Student: The site on this target, a DUF6285 domain-containing protein from a Chloroflexota bacterium, mixes greasy helical surface with several arginines. How does a 72-residue minibinder accommodate both?

Target: MAEQHGALDGLDGVELLRIASETLMEQVGPAVPGDRRYELLMANNAIGIASRELEAGEGPGRAALARLEALYGESPTDDDWRGRLSELTARFAADIRSGAFDEGPRRDAALAHVREATLDAVRVGNPRYLQRRGIE

Starting binder: MSLDDIFAFLEEDDDDPDDFFDFQYKYVIALEKILESPKSTPEDKKEAREALADYIVNPDAIFKYIFKIFSN

Modelled complex:
Amino acid sequence: MAEQHGALDGLDGVELLRIASETLMEQVGPAVPGDRRYELLMANNAIGIASRELEAGEGPGRAALARLEALYGESPTDDDWRGRLSELTARFAADIRSGAFDEGPRRDAALAHVREATLDAVRVGNPRYLQRRGIE
Amino acid sequence: MSLDDIFAFLEEDDDDPDDFFDFQYKYVIALEKILESPKSTPEDKKEAREALADYIVNPDAIFKYIFKIFSN
């Protein structure tokens, strides 16, 4: 019952997912037939991705917004940062399509933004890849 | 140099089903190489710009596209 976990205030989604993964792999896993092992591993991997996404929270999005604000010389955003991120991302994509970043003084910052956004996604999806490549 | 050329090289590196996110990073690097390469035609560069723009707006779309290719 949720009562024994401090009225839910002390049990967050990351901790719930950790418990689910541990229960799945340690208690259910040994009883799973060998021809269902990939499904077990895929389910546990999805739990890990969800946990890391919750743990990352607003960090990747706010960092992406800050990079785009710097790229375009815009003032920092405090309110509705998600809306502003969407607006600047659409502008950035249009500038990519038009070739505005193919050359010129903003090219390196534009490519760094793409790479950093991708690295944030990989930290959530497969952080071991970054360790294997020596990136983190 | 074209996206098809890049995909052929990327397949040689991966033999782990958990590497979908590895492909995401490699995909971005490959698009940047197409844009930098003197071997790329204007058409290659236009395709790379479109792919990169689509990716940055909706990164999940690359996984659906790649999954279809490797599942067919």
């Amino acid at each position: 019952m949720a009562e024994q976990h401090g009225a839910l205030d002390g049990l967050d989604g990351v901790e719930l997912l950790r418990i689910a993964s541990e229960t799945l792999m340690e208690q259910v896993g040994p009883a799973v037939p060998g021809d269902r092992r990939y499904e077990l591993l895929m389910a546990n991997n999805a739990i890990g991705i969800a946990s890391r996404e919750l743990e990352a929270g607003e960090g990747p999005g706010r960092a992406a917004l800050a990079r785009l604000e710097a790229l375009y010389g815009e003032s920092p955003t405090d309110d509705d940062w998600r809306g502003r991120l969407s607006e600047l991302t659409a502008r950035f994509a249009a500038d990519i399509r038009s070739g505005a970043f193919d050359e010129g003084p903003r090219r390196d910052a534009a490519l760094a933004h793409v790479r950093e956004a991708t690295l944030d996604a990989v930290r959530v999806g497969n952080p071991r890849y970054l360790q294997r490549r020596g990136i983190e | 140099m074209s996206l098809d050329d890049i995909f052929a090289f990327l397949e040689e590196d991966d033999d782990d089903p958990d590497d979908f996110f590895d492909f995401q990073y490699k995909y971005v690097i490959a698009l940047e190489k197409i844009l930098e390469s003197p071997k790329s035609t204007p058409e290659d560069k236009k395709e790379a710009r479109e792919a990169l723009a689509d990716y940055i707006v909706n990164p999940d779309a690359i996984f659906k596209y790649i999954f279809k290719i490797f599942s067919n």

Tutor: Each step makes replacements in the parent sequence, the best binder so far, and the residues they touch belong to the target. However plausible, every structure and binding effect here is computed, not measured.

Student: Binder Lys26 grazes Tyr129 and Arg133, and Leu35 grazes Asp102. Would Lys26→Phe with Leu35→Asp make the complex more or less stable?

Tutor: Far less stable, by prediction. Phe26 only brushes Tyr129. Asp35 pairs with Arg107 but lies near Asp102, where repulsion may cost it.

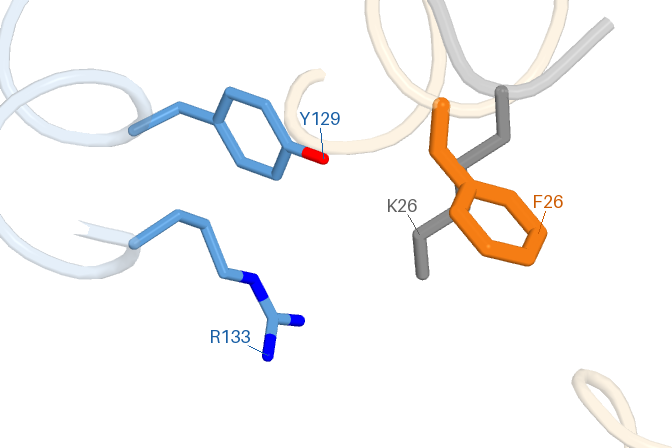
Lys26→Phe near Tyr129 and Arg133, with the old side chain gray, the new orange and target residues blue. Dashes in these pictures mark polar contacts in a single prediction; the text follows the consensus of the predictions, so the two can differ.

Student: Imagine Asp18→Tyr, Val28→Phe, Arg49→Leu and Leu52→Met. Asp18 makes a backbone hydrogen bond to Asn126, Val28 touches Val114 and Thr118, Arg49 grips Ile96, Arg97 and Asp102, and Leu52 touches Ile96. How would affinity compare?

Tutor: Predicted affinity is far lower, and no reliable binding arrangement emerges. Leucine cannot keep the salt bridge to Asp102, one possible cause.

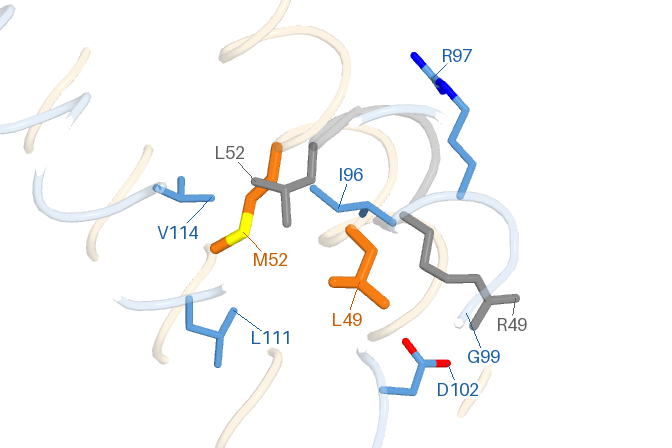
Arg49→Leu and Leu52→Met near Ile96, Arg97 and Asp102.

Student: Leu52 rests on Ile96, and Ile56 on Phe92, Ala93 and Val114. Do Leu52→Phe and Ile56→Tyr disrupt association?

Tutor: Yes, severely, in the prediction. Phe52 adds Val114 and Tyr56 hydrogen-bonds to His113, but the binder shifts and its Asp19 loses Arg132. The rings together may be too bulky.

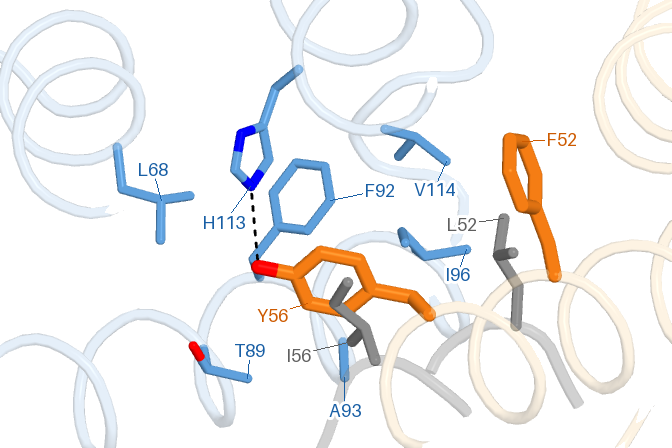
Leu52→Phe and Ile56→Tyr near Phe92, Ile96 and His113.

Student: Should Phe21→Ile, Tyr25→Leu, Glu32→Asn and Glu50→Met go into affinity maturation? Phe21 touches target Ile49, Gly125 and Asn126; Tyr25 covers Thr118, Leu119, Tyr129 and Ile135; the glutamates pair with Arg115 and Arg97, respectively.

Tutor: No; they seem to undermine predicted binding badly, leaving the binder's placement uncertain. Removing rings and charges together obscures the cause.

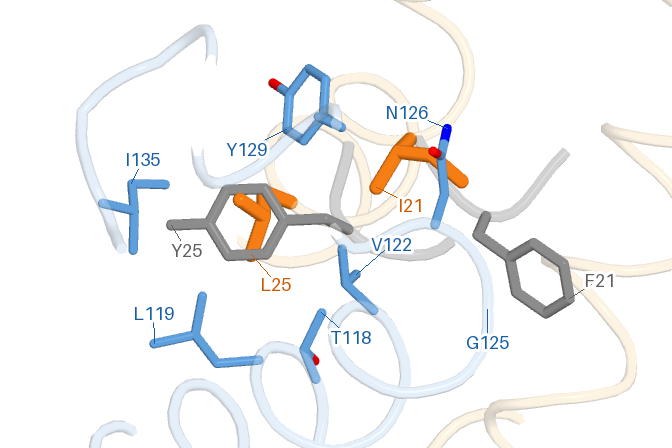
Phe21→Ile and Tyr25→Leu near Thr118, Gly125 and Tyr129.

Student: Asp19 pairs with Arg132, while Glu32 touches Leu111 and pairs with Arg115. Tell me if Asp19→Leu with Glu32→Gln compromises binding.

Tutor: Yes, predicted binding weakens. Leu19 finds no lasting partner and Gln32 keeps only Leu111. The lost salt bridges probably outweigh a new one from binder Asp16 to Arg128.

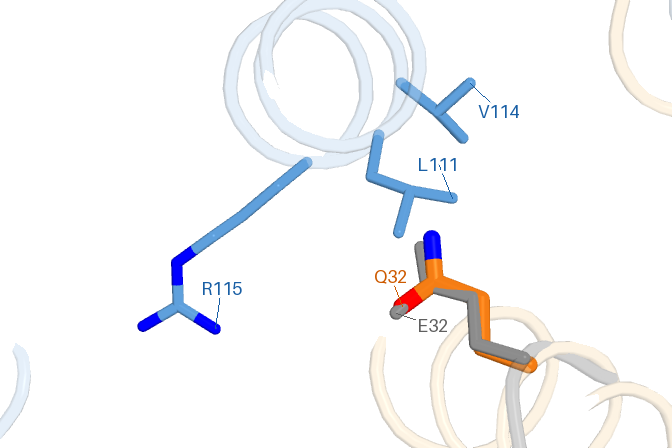
Glu32→Gln near Leu111 and Arg115.

Student: Glu36 pairs with Arg107, and Leu52 touches Ile96. What would Glu36→Lys with Leu52→Tyr do to stability?

Tutor: The modelled complex is about equally stable. Lys36 lies against Leu111, and Tyr52 spans Ile96, Leu111 and Val114, perhaps offsetting the lost charge pair. So a ring can fit at 52.

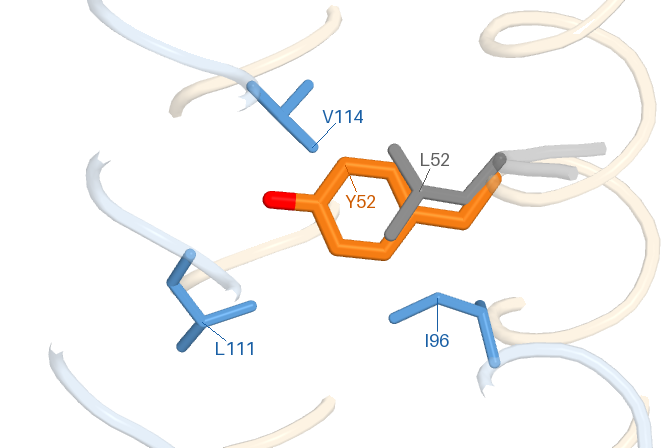
Leu52→Tyr near Ile96, Leu111 and Val114.

Student: Ala53 nestles against Ala93, Ile96 and Arg97, beside Ile56 on Phe92. How would affinity compare with Ala53→Ser and Ile56→Pro?

Tutor: Expected affinity is far lower, with no trustworthy pose. Proline may distort the helix, and serine brings a hydroxyl into close packing.

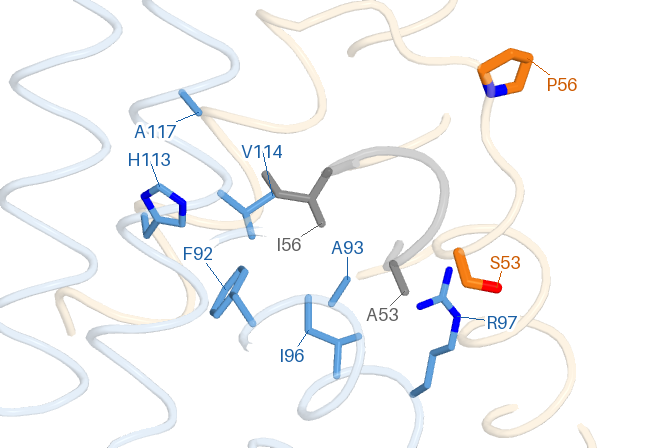
Ala53→Ser and Ile56→Pro near Phe92, Ala93 and Ile96, with the variant laid onto the parent's pose.

Student: Does Ala53→Ser disrupt association when joined by Tyr55→Asp? Tyr55 hydrogen-bonds to Thr118.

Tutor: Yes, predicted association suffers greatly, again without a dependable pose. Aspartate probably cannot reach Thr118, though serine could share the blame.

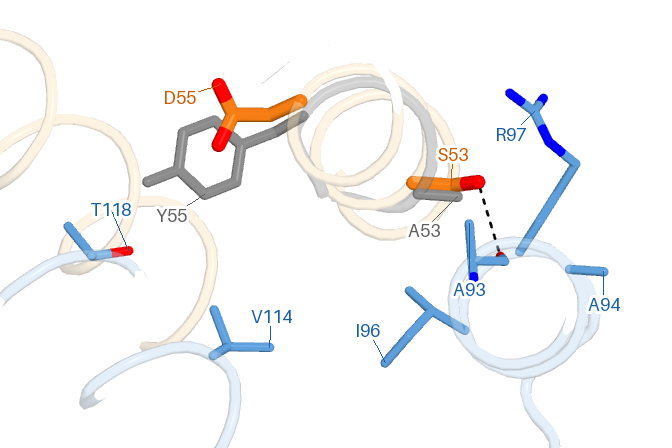
Ala53→Ser and Tyr55→Asp near Ala93, Arg97 and Thr118.

Student: Should Leu35→Tyr and Ala53→Gln go into maturation? Leu35 skims Asp102, and Ala53 sits against Ala93, Ile96 and Arg97.

Tutor: No; computed binding is much worse. Tyr35 meets Asp102 and Gln53 hydrogen-bonds to Arg97, but binder Asp19, Glu36 and Asp54 lose their salt bridges. The added bulk may pry the surfaces apart.

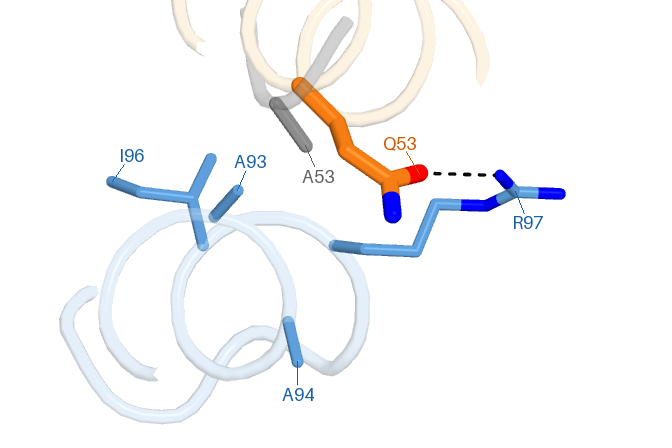
Ala53→Gln near Ala93, Ile96 and Arg97.

Student: Tell me if Asp22→Glu, Gln24→Glu, Leu35→Ile and Asp54→Glu compromise binding. Asp22 engages Asn126, Tyr129 and Arg132; Gln24 brushes Thr118 and Ala121; Leu35 brushes Asp102; Asp54 pairs with Arg97.

Tutor: Yes, heavily, as modelled. Glu24 reaches Val122, but Glu22 has no stable contact, Glu54 only grazes Arg97, and binder Tyr55 loses its hydrogen bond. Keeping a charge apparently does not guarantee keeping its geometry.

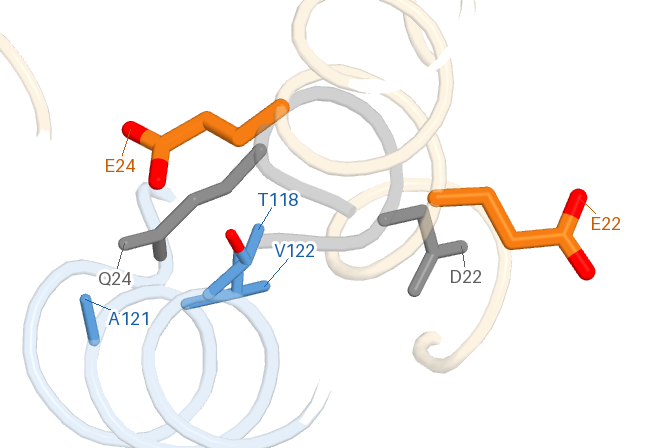
Asp22→Glu and Gln24→Glu with Thr118, Ala121 and Val122, the old binder laid onto the new pose.

Student: Asp19 pairs with Arg132, and Phe21 lies on target Ile49, Gly125 and Asn126. Is the complex more or less stable with Asp19→Trp and Phe21→Val?

Tutor: Less stable, by prediction. Neither new residue holds a contact. Valine is probably too short to replace the ring, and tryptophan cannot form the salt bridge.

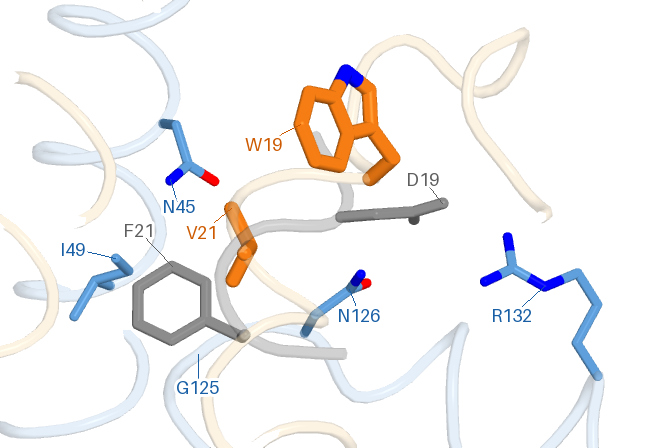
Asp19→Trp and Phe21→Val near Gly125, Asn126 and Arg132.

Student: Imagine Ala53→Gly and Ile56→Val, where the parent packs around Phe92, Ala93 and Ile96. How would affinity compare?

Tutor: Predicted affinity is comparable. Gly53 makes a backbone hydrogen bond to Arg97, and Val56 touches Phe92, Ala93, Ile96 and Val114. This patch seems to tolerate smaller residues.

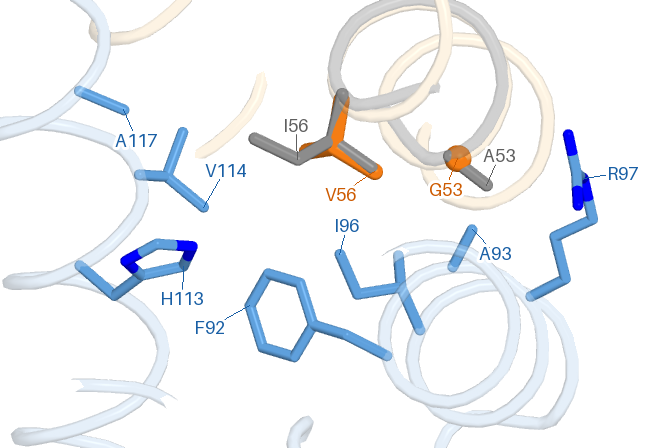
Ala53→Gly and Ile56→Val near Phe92, Ile96 and Arg97.

Student: Do Phe21→Leu, Arg49→Pro, Glu50→Gln and Ile56→Met disrupt association? The old residues touch, respectively, Gly125, Asp102, Arg97 and Phe92, among others.

Tutor: Yes, drastically, by prediction, and no credible pose remains. Proline in a helix and the loss of charge pairs are plausible causes, but neither is isolated.

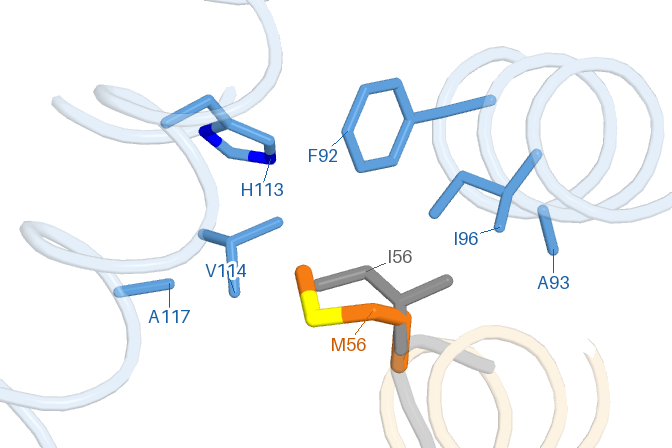
Ile56→Met near Phe92, Ala93 and Val114.

Student: Should Asp22→Met and Leu35→Met go into maturation? Asp22 engages Asn126, Tyr129 and Arg132, while Leu35 skims Asp102.

Tutor: They are optional; predicted binding seems unaffected. Met22 keeps only Tyr129 and Met35 still skims Asp102, suggesting that the polar contacts at 22 are dispensable.

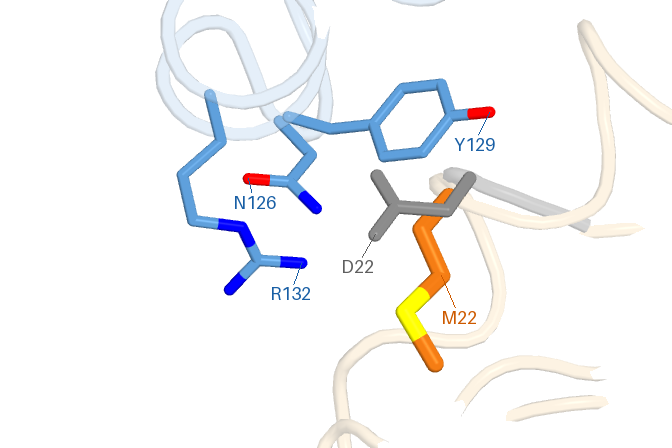
Asp22→Met near Asn126, Tyr129 and Arg132.

Student: Phe21 touches target Ile49, Gly125 and Asn126, and Ile56 touches Phe92, Ala93 and Val114. Tell me if Phe21→Tyr with Ile56→Val compromises binding.

Tutor: It doesn't; it strengthens predicted binding, and this becomes the parent sequence. Tyr21 lies on Val122 and Gly125, while Val56 keeps only Phe92. Valine was in a neutral pair earlier, so the ring's new seat may be what helps, though neither replacement is tested alone.

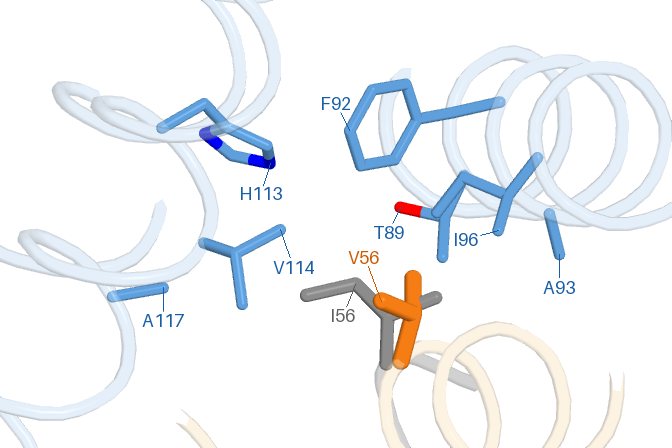
Ile56→Val near Phe92, Ala93 and Val114.

Student: In this parent, Asp18 has no lasting contact, Asp22 and Tyr25 keep their partners around Tyr129, and Lys26 sits near Arg133. What would Asp18→Val, Asp22→Ala, Tyr25→Leu and Lys26→Glu do to stability?

Tutor: The complex is predicted to be more stable, and all four enter the parent sequence. Val18 stays free, Ala22 touches Tyr129, and Leu25 touches Thr118 and Tyr129. Glu26 hydrogen-bonds to Tyr129 and pairs with Arg133. Turning repulsion into attraction is a likely contributor, although the gain belongs to the group.

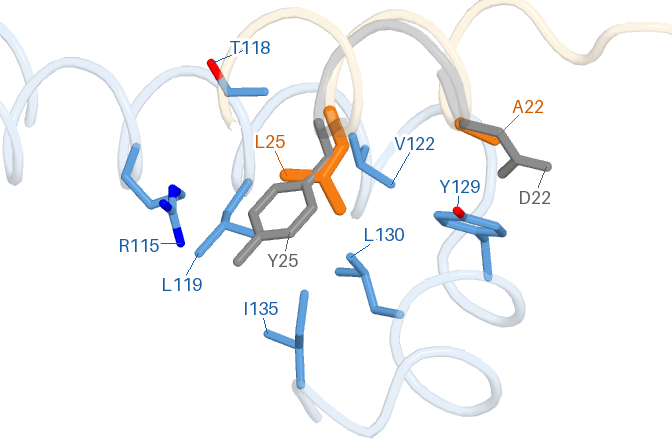
Asp22→Ala and Tyr25→Leu near Thr118, Leu119 and Tyr129.

Student: Ala22 touches Tyr129, and Ala53 touches Ala93, Ile96 and Arg97. How would affinity compare with Ala22→Ser and Ala53→Gly?

Tutor: It is roughly unchanged in the prediction, so the parent stays. Ser22 keeps Tyr129, Gly53 makes a backbone hydrogen bond to Arg97, and binder Val56 gains Ile96 and Val114, perhaps compensating for the lost methyl group.

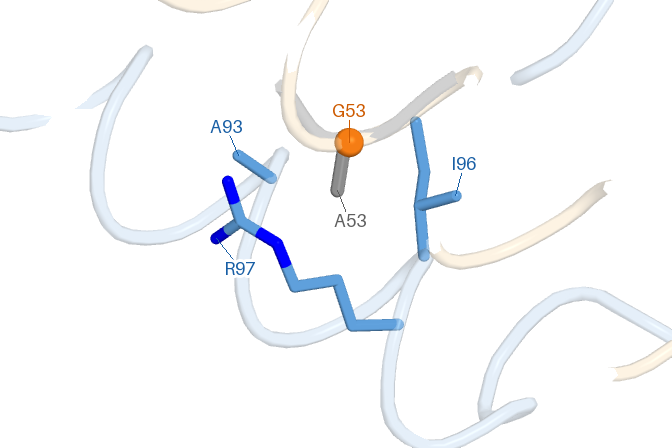
Ala53→Gly near Ala93, Ile96 and Arg97.

Student: Which design comes out best, and what does this target want?

Tutor: The best carries Asp18→Val, Phe21→Tyr, Asp22→Ala, Tyr25→Leu, Lys26→Glu and Ile56→Val. It is predicted to bind better than the start, with a confidently modelled interface.

Final binder: MSLDDIFAFLEEDDDDPVDFYAFQLEYVIALEKILESPKSTPEDKKEAREALADYVVNPDAIFKYIFKIFSN

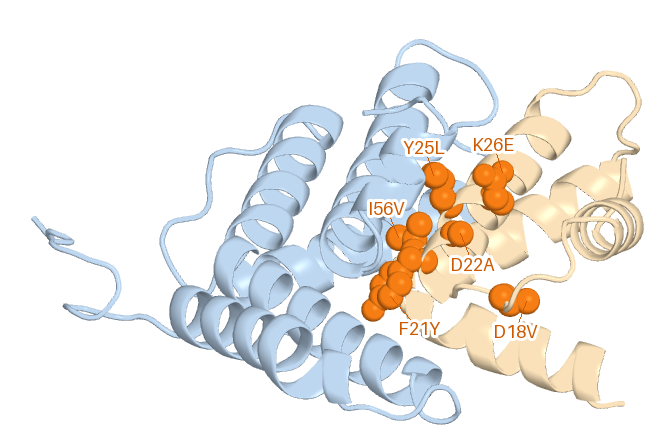
The final complex, target pale blue and binder pale orange, with side chains that differ from the start as orange spheres.

Tutor: The predictions favor an aromatic ring at binder position 21, over Val122 and Gly125, and nonpolar side chains at 25, 28 and 52 against Tyr129, Thr118, Val114 and Ile96. They favor alanine or glycine at 53 and valine or isoleucine at 56, facing Ala93 and Phe92, while 22 accepts several uncharged residues.

Around this packing, the best design sets binder Glu26, Glu32, Glu36 and Asp54 against target Arg133, Arg115, Arg107 and Arg97. Binder Arg49 pairs with Asp102, and Tyr55 hydrogen-bonds to Thr118. Though the evidence comes from combined replacements, the predictions argue against helical prolines, anything larger than alanine at 53, aliphatic residues at 21, like charges facing each other, and stripping several salt bridges at once.